Biochemist: A helix tryptophan sits among charged side chains at this site on a bacterial DUF1353 domain-containing protein. The binder is an antibody Fv.

Target: MEIRRPILKPYDKDKFELVGEYRHKEIIVPTGYKTNGANVPRIFWSIFPPNSPEYLSATLVHDWLCEQREFQKADEILREMMSELGCSKLKVWIFYTACRIYHKFRYGA

Starting Fv: VH: QVQLVQSGAEVKKPGSSVKVSCKASGYTFTASFIHWVRQAPGQGLEWIGYIYTKDDSTEYNQKFKDKATITADESTNTAYMELSSLRSEDTAVYYCAREGSRGTYWGQGTLVTVSS VL: DIQMTQSPSTLSASVGDRVTITCSASSSIEEIHWYQQKPGKAPKLLIYTTDRLQSGVPARFSGSGSGTEFTLTISSLQPDDFATYYCHQSFFKPLTFGQGTKVEVK

In silico complex, binder last:
Amino acid sequence: MEIRRPILKPYDKDKFELVGEYRHKEIIVPTGYKTNGANVPRIFWSIFPPNSPEYLSATLVHDWLCEQREFQKADEILREMMSELGCSKLKVWIFYTACRIYHKFRYGA
Amino acid sequence: QVQLVQSGAEVKKPGSSVKVSCKASGYTFTASFIHWVRQAPGQGLEWIGYIYTKDDSTEYNQKFKDKATITADESTNTAYMELSSLRSEDTAVYYCAREGSRGTYWGQGTLVTVSS
Amino acid sequence: DIQMTQSPSTLSASVGDRVTITCSASSSIEEIHWYQQKPGKAPKLLIYTTDRLQSGVPARFSGSGSGTEFTLTISSLQPDDFATYYCHQSFFKPLTFGQGTKVEVK
């Protein structure tokens, strides 16, 4: 039930590499995956830093699923994980809605 | 119906090189971890390395860093592994395997035989 | 590097037997995976994250363990289960496999 924290090492400014494999339910993020949380639209970064420890587990899984082009699933899992991590309902709604709109316009997804 | 289809068996002389291909179908090849694993006759599995196809970054088992070169071509959904300076000890079945959110998928294997 | 050592290397068993295979890691590790391989075929994932069955894998397969000791159990061996089994860790690079356990007909 508890959302685990990923093991990340920095490899460049604001860029991280997953040291140990990270799993959320059936989703596996492979060892070696490089992430910076950049799949959240940049216009929200002033409000919600992409690398915040509060929701880092959620943005890691979201980034991976977006890289797999599973955009709707990625956005739904982001909402689920952020809620389970105890993020405010407003913050969860903003992240989910922004990602949903962006993915629909840019990728038709 | 994700499939990884590898190139056919090869018979090579010592000192030569071989390039094994691994073509993906049934999903987009972008942003995939493609691993290479070998299995010598009657032996276990050895991890060679991977490529992440989004940025072509690679990691190698130190044992194989001077033996294997892993590349990918997104336009053809194909990963490649080139083995150089072949020796008889390099005789093995070589597998590609894809890690993704839908699990791990393996190619059928490519037998590389090195004999004079 | 994480060395994975399986026991036994070869196991003779009959249909209906309970089969247990162990895997020891050279240092503590969070989780492992189990693969099945039949002659001339690629490995097939059976159990991921120590104890979770991959989709389509029969319930007679189970996994357990933590730290350095992990176990694959087949509760009632079936004809389809004669194969070689590998434990695998993908947590730390380099990725490693156990040397394998061949389960063969008695």
């Amino acid at each position: 039930m508890e959302i685990r924290r990923p093991i990340l090492k920095p490899y460049d400014k604001d860029k991280f590499e997953l040291v140990g494999e990270y799993r959320h339910k059936e989703i596996i993020v492979p060892t070696g995956y490089k992430t910076n949380g950049a799949n959240v639209p940049r216009i929200f970064w002033s409000i919600f830093p992409p690398n915040s420890p509060e929701y880092l587990s959620a943005t890691l899984v979201h980034d991976w699923l977006c890289e797999q082009r599973e955009f709707q699933k990625a956005d739904e899992i982001l909402r689920e994980m952020m809620s389970e991590l105890g993020c405010s309902k407003l913050k969860v709604w903003i992240f989910y809605t922004a990602c949903r709109i962006y993915h629909k316009f840019r990728y038709g997804a | 119906q994700v499939q990884l289809v590898q190139s056919g068996a090869e018979v090579k002389k010592p000192g030569s090189s071989v390039k094994v291909s691994c073509k993906a179908s049934g999903y987009t090849f972008t942003a995939s971890f493609i691993h290479w694993v070998r299995q010598a006759p009657g032996q276990g599995l050895e991890w060679i390395g991977y490529i992440y196809t989004k940025d072509d970054s690679t990691e190698y088992n130190q044992k194989f860093k001077d033996k294997a070169t892993i590349t990918a071509d997104e336009s053809t959904n194909t990963a490649y592994m080139e083995l150089s300076s072949l020796r008889s000890e390099d005789t093995a079945v070589y597998y590609c395997a894809r890690e993704g959110s839908r699990g791990t998928y393996w190619g059928q294997g490519t037998l590389v035989t090195v004999s004079s | 590097d994480i060395q994975m050592t399986q026991s036994p290397s070869t196991l003779s068993a009959s249909v209906g037997d309970r089969v247990t295979i162990t895997c020891s890691a050279s240092s503590s590790i969070e989780e492992i995976h189990w693969y099945q391989q039949k002659p001339g075929k690629a490995p097939k994932l059976l159990i991921y994250t120590t104890d979770r069955l991959q989709s389509g894998v029969p319930a007679r397969f189970s996994g357990s363990g933590s730290g350095t000791e992990f176990t694959l159990t087949i509760s009632s061996l079936q004809p389809d289960d004669f194969a070689t089994y590998y434990c695998h860790q993908s947590f730390f690079k380099p990725l490693t496999f156990g040397q394998g356990t061949k389960v063969e007909v008695k």

How do they meet?

Structural biologist: The structures and every binding effect I describe come from prediction, with no laboratory measurement behind them. Numbering is sequential along each chain; binder residues carry VH or VL, and bare ones are the target's. VH F33 lies against that tryptophan, W64, and against P30, G32 and Y33. VL faces R4, E17, E21 and R23.

Biochemist: What does VH K54->R/D55->G, in CDR-H2, do?

Structural biologist: It is predicted to be tolerated, without a gain. Arginine keeps lysine's salt bridge to E67, and glycine gives up only a marginal contact with K34. The starting design remains the running best.

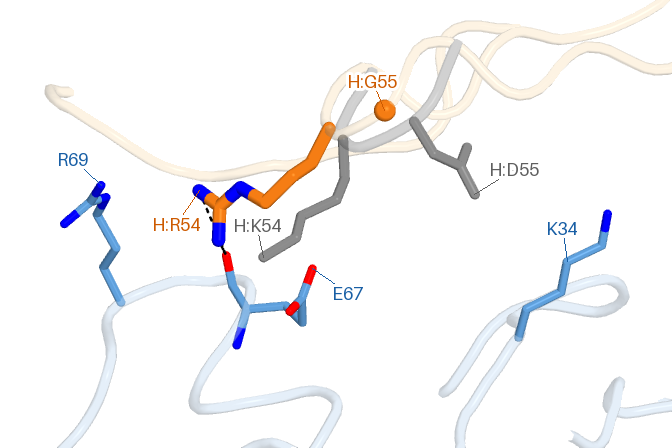
VH K54->R/D55->G near K34 and E67, with old side chains gray, new ones orange and target residues blue. Each close-up shows one of several predicted models, with close polar atoms joined by dashes; the discussion ignores those that don't recur across predictions.

Biochemist: And VH K54->R with VL R52->Y, in CDR-L2?

Structural biologist: A predicted gain, and the new running best. The E67 bridge persists. VL R52 puts a positive charge beside R23, whereas tyrosine rests against it, plausibly relieving repulsion. This variant cannot separate the two contributions.

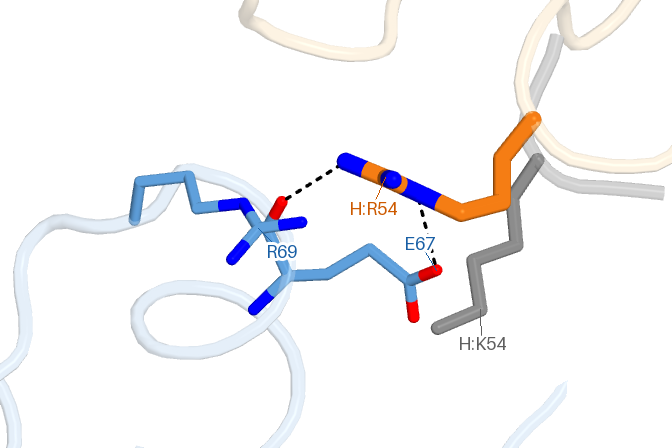
VH K54->R beside E67 and R69.

Biochemist: What about VH T30->I in CDR-H1, with VL F91->W/F92->N in CDR-L3?

Structural biologist: Together they are predicted to stabilize the complex, so all carry forward. Isoleucine keeps threonine's contact with Q68. Tryptophan covers I7, G20 and E21 as phenylalanine does, perhaps more fully with its larger ring, while asparagine lets go of V19. No single change can claim the credit.

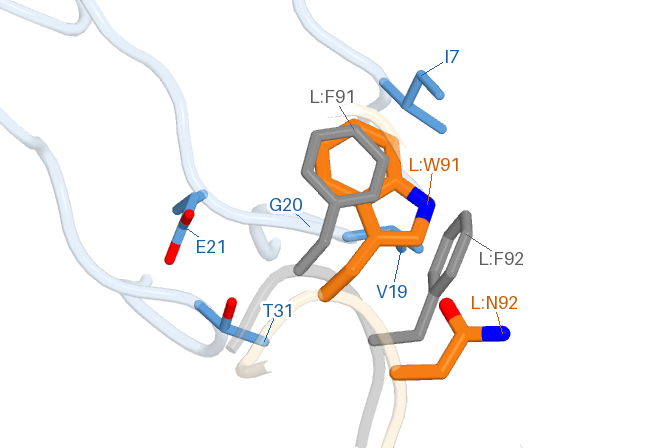
VL F91->W/F92->N near I7, V19, G20 and E21.

Biochemist: Next, VH Y52->E with VL K93->R?

Structural biologist: A large predicted loss, with no reliable placement of the Fv. In the running best, VH Y52 contacts Y33 and W64 and hydrogen-bonds to E67, while VL K93 pairs with E17. Glutamate removes the ring and could repel E67, though the arginine may also contribute.

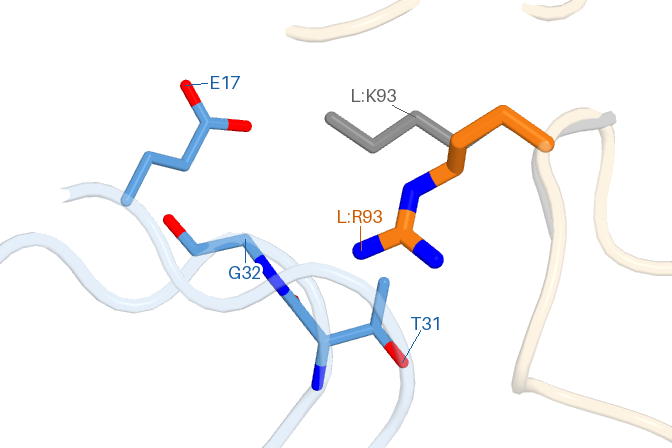
VL K93->R near E17 and T31, with the variant laid onto the earlier pose.

Biochemist: How does VH Y50->F with VL S90->D fare?

Structural biologist: It is expected to be a weaker binder. VH Y50, in CDR-H2, only grazes T31 and G32, and phenylalanine makes no lasting contact. VL S90 hydrogen-bonds to E21; aspartate instead sets a negative charge beside it, and VL H33 loses its bond to E21 too. Repulsion is a plausible cause.

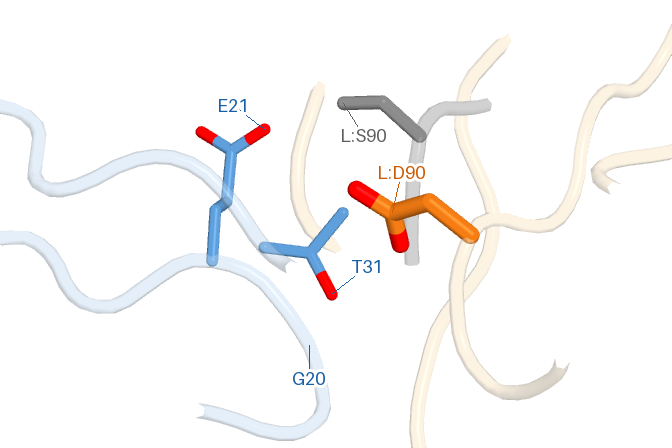
VL S90->D beside E21 and T31.

Biochemist: And threonine at two positions, VH R54->T with VL S90->T?

Structural biologist: That is predicted to destabilize the complex. The E67 salt bridge becomes a hydrogen bond, and VL T90 bonds to the V19 backbone in place of serine's links to E21 and T31. The whole Fv shifts, making blame hard to assign.

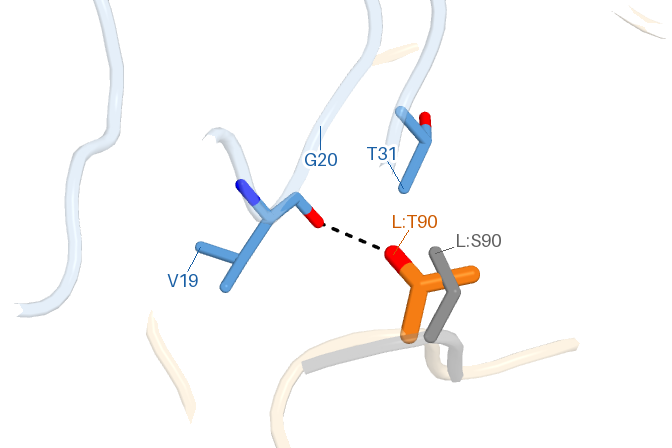
VL S90->T near V19 and T31, with the old binder laid onto the new pose.

Biochemist: What of VH F33->L/S101->T, in CDR-H1 and CDR-H3?

Structural biologist: The pair is predicted to be advantageous and joins the running best. Leucine retains P30, G32 and Y33 but leaves W64. Threonine keeps serine's backbone bond with I28, nestles against W64, L65, Q68 and E70, and hydrogen-bonds to E70 instead of W64. Its extra methyl may fill space while its hydroxyl satisfies the acid.

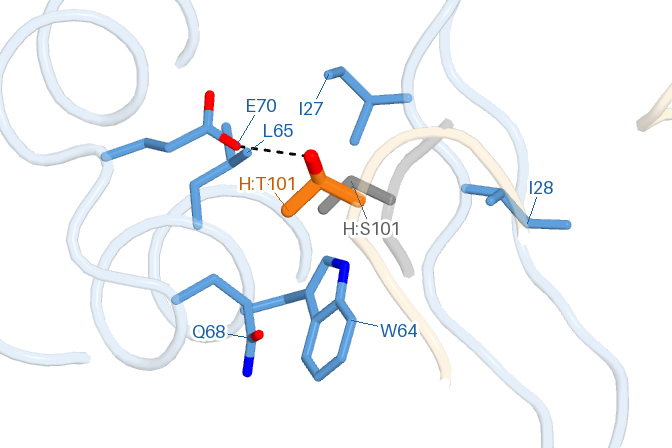
VH S101->T among I28, W64, L65, Q68 and E70.

Biochemist: Then VH T101->I with VL T49->I/K93->H?

Structural biologist: Far less likely to bind, by the model. VH I101 loses the W64 contact and has no hydroxyl for E70. VL I49, in CDR-L2, loses the backbone bond to R23 and the contact with I28. VL H93 scarcely reaches E17, lysine's salt-bridge partner. These polar losses may add up.

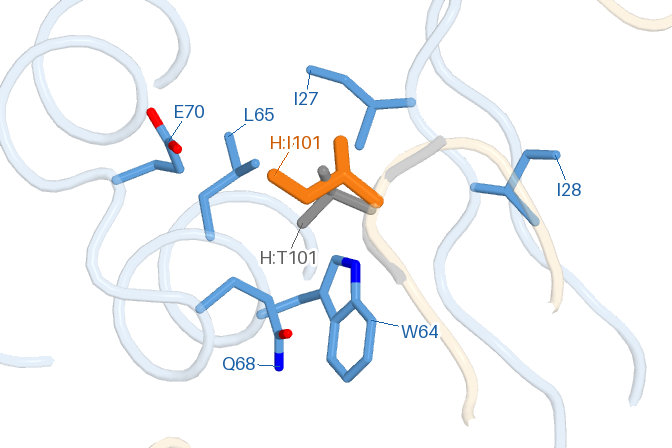
VH T101->I near W64, L65 and E70.

Biochemist: What about VH R54->K alone?

Structural biologist: The reversal is predicted to be damaging. Both side chains bridge to E67, but here arginine also lies along K34 and hydrogen-bonds to its backbone. With lysine, those contacts go, as does VH Y52's hold on E67. Arginine's broader charged group seems useful in this setting.

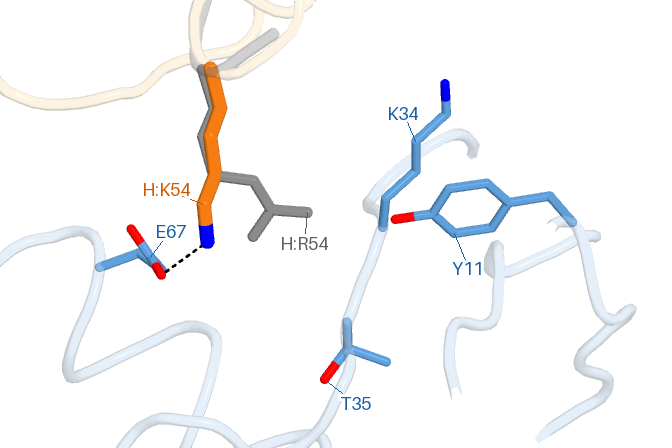
VH R54->K near K34 and E67.

Biochemist: And VH I30->V/R102->Q?

Structural biologist: This is expected to be a much weaker binder, and its position on the target is uncertain. VH I30 contacts Q68 and R69. VH R102, in CDR-H3, lies along E26 and I27 and pairs with E70, despite nearby K73. Glutamine cannot make that salt bridge and valine is shorter; either could matter.

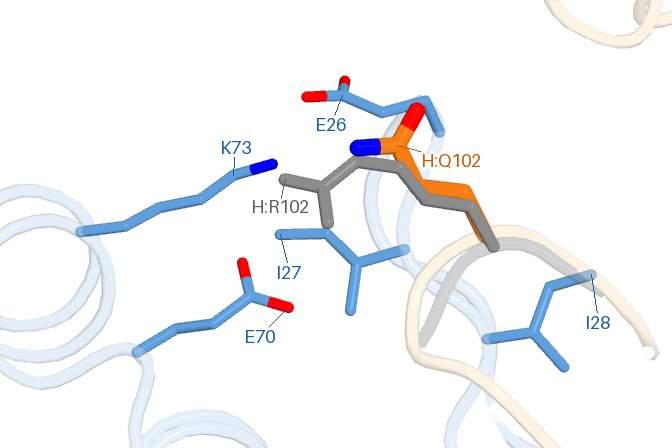
VH R102->Q near E26, I27, E70 and K73.

Biochemist: What happens with VH E99->Y/R102->S and VL Y52->R?

Structural biologist: They are predicted to destabilize the complex severely, leaving no trustworthy arrangement to inspect. VH E99 normally rests on P30. Serine removes the charge that pairs with E70, and arginine replaces a ring lying against R23, K25 and E26, possibly restoring repulsion.

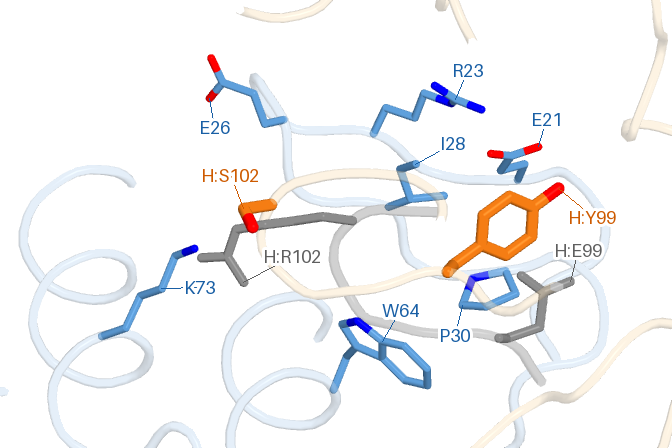
VH E99->Y/R102->S near E26, P30 and W64.

Biochemist: How about VH Y50->F/G100->L?

Structural biologist: The predicted loss is large, and the model cannot dock the Fv with confidence. Both original residues touch the target only lightly, VH G100 near I28 and W64, so their contacts explain little. Leucine may crowd CDR-H3 or disfavor a bend that glycine allows.

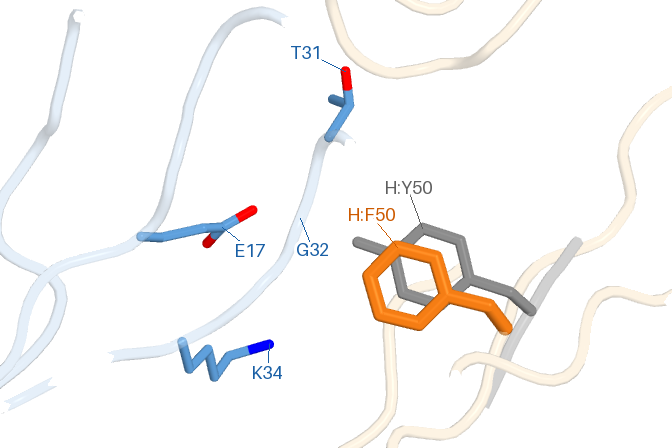
VH Y50->F near E17, T31 and G32.

Biochemist: And VH F29->P, in CDR-H1?

Structural biologist: More likely to bind, by the model, so it becomes the running best. Phenylalanine only brushes R69, whereas proline sits against Q68. VH Y27 now contacts R69, the VH T28 backbone bonds to it, and VH I30 leaves Q68 and gains a backbone-to-backbone bond with E67. Proline probably shapes the loop to fit this helix end.

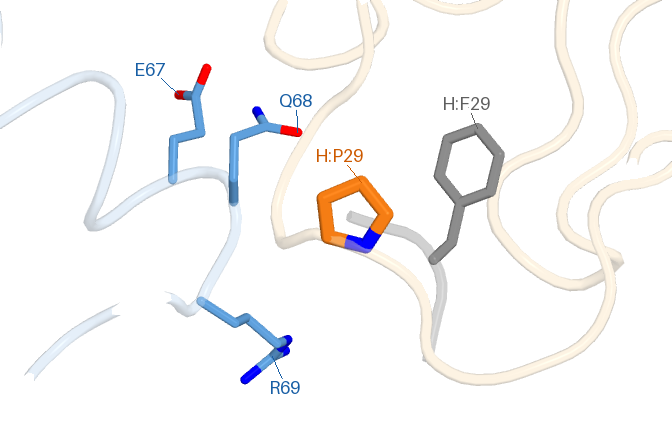
VH F29->P near E67, Q68 and R69, with the old binder laid onto the new pose.

Biochemist: What does VH E99->Y with VL E31->S, in CDR-L1, do?

Structural biologist: Predicted binding is about unchanged, and the running best stands. Tyrosine keeps P30 but loses W64. Serine trades salt bridges with R4 and R23 for a hydrogen bond to E21. VH T101 swaps its bond from E70 to W64, so losses and gains may balance.

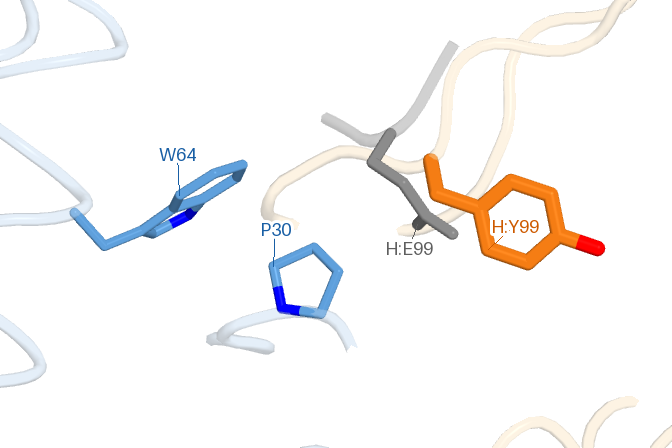
VH E99->Y beside P30 and W64.

Biochemist: And VH E99->Y with VL E30->N/K93->R?

Structural biologist: That combination is predicted to be very damaging. Tyrosine again keeps only P30. VL E30 has no stable contact, and asparagine just skims R4. Arginine retains the E17 bridge but loses lysine's T31 contact and approaches positively charged K9. VL S90 loses its T31 bond and VL W91 its E21 contact. Since the tyrosine is tolerated in the previous variant, the VL changes are the likelier cause.

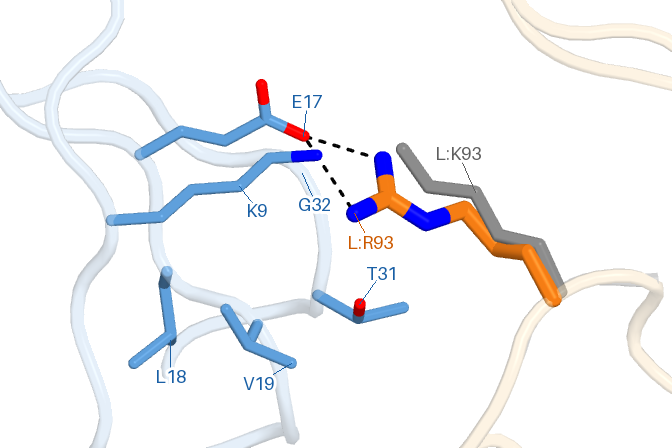
VL K93->R near K9, E17 and T31.

Biochemist: Which design comes out best overall?

Structural biologist: The one with VH F29->P/T30->I/F33->L/K54->R/S101->T and VL R52->Y/F91->W/F92->N. It is expected to be a much stronger binder than the start, with a confidently modelled interface.

Final Fv: VH: QVQLVQSGAEVKKPGSSVKVSCKASGYTPIASLIHWVRQAPGQGLEWIGYIYTRDDSTEYNQKFKDKATITADESTNTAYMELSSLRSEDTAVYYCAREGTRGTYWGQGTLVTVSS VL: DIQMTQSPSTLSASVGDRVTITCSASSSIEEIHWYQQKPGKAPKLLIYTTDYLQSGVPARFSGSGSGTEFTLTISSLQPDDFATYYCHQSWNKPLTFGQGTKVEVK

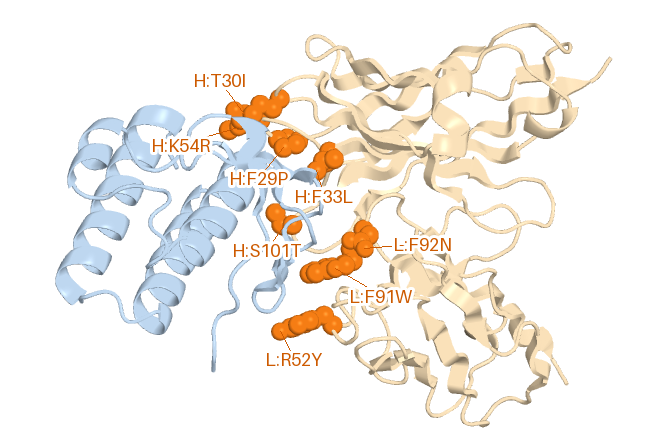
The final complex, with the target pale blue, the binder pale orange and side chains that differ from the start as orange spheres.

Biochemist: So what does this target want from a binder?

Structural biologist: Around W64 through E70, the predictions favor proline at VH 29, with neighboring backbone bonds to E67 and R69, and arginine at VH 54 for E67. Those two preferences are isolated by single changes; the rest are inferred from combinations.

They favor an aromatic at VH 52 against Y33, leucine at VH 33 over P30, glycine at VH 100, and threonine at VH 101 and arginine at VH 102 engaging E70. In VL, they favor threonine at 49 and tyrosine at 52 beside R23, serine at 90 for E21, tryptophan at 91 over I7 and G20, and lysine at 93 for E17.

They argue against acids beside E21 or E67, a positive charge beside R23, bulk at VH 100, and giving up the polar partners of E70 and E17.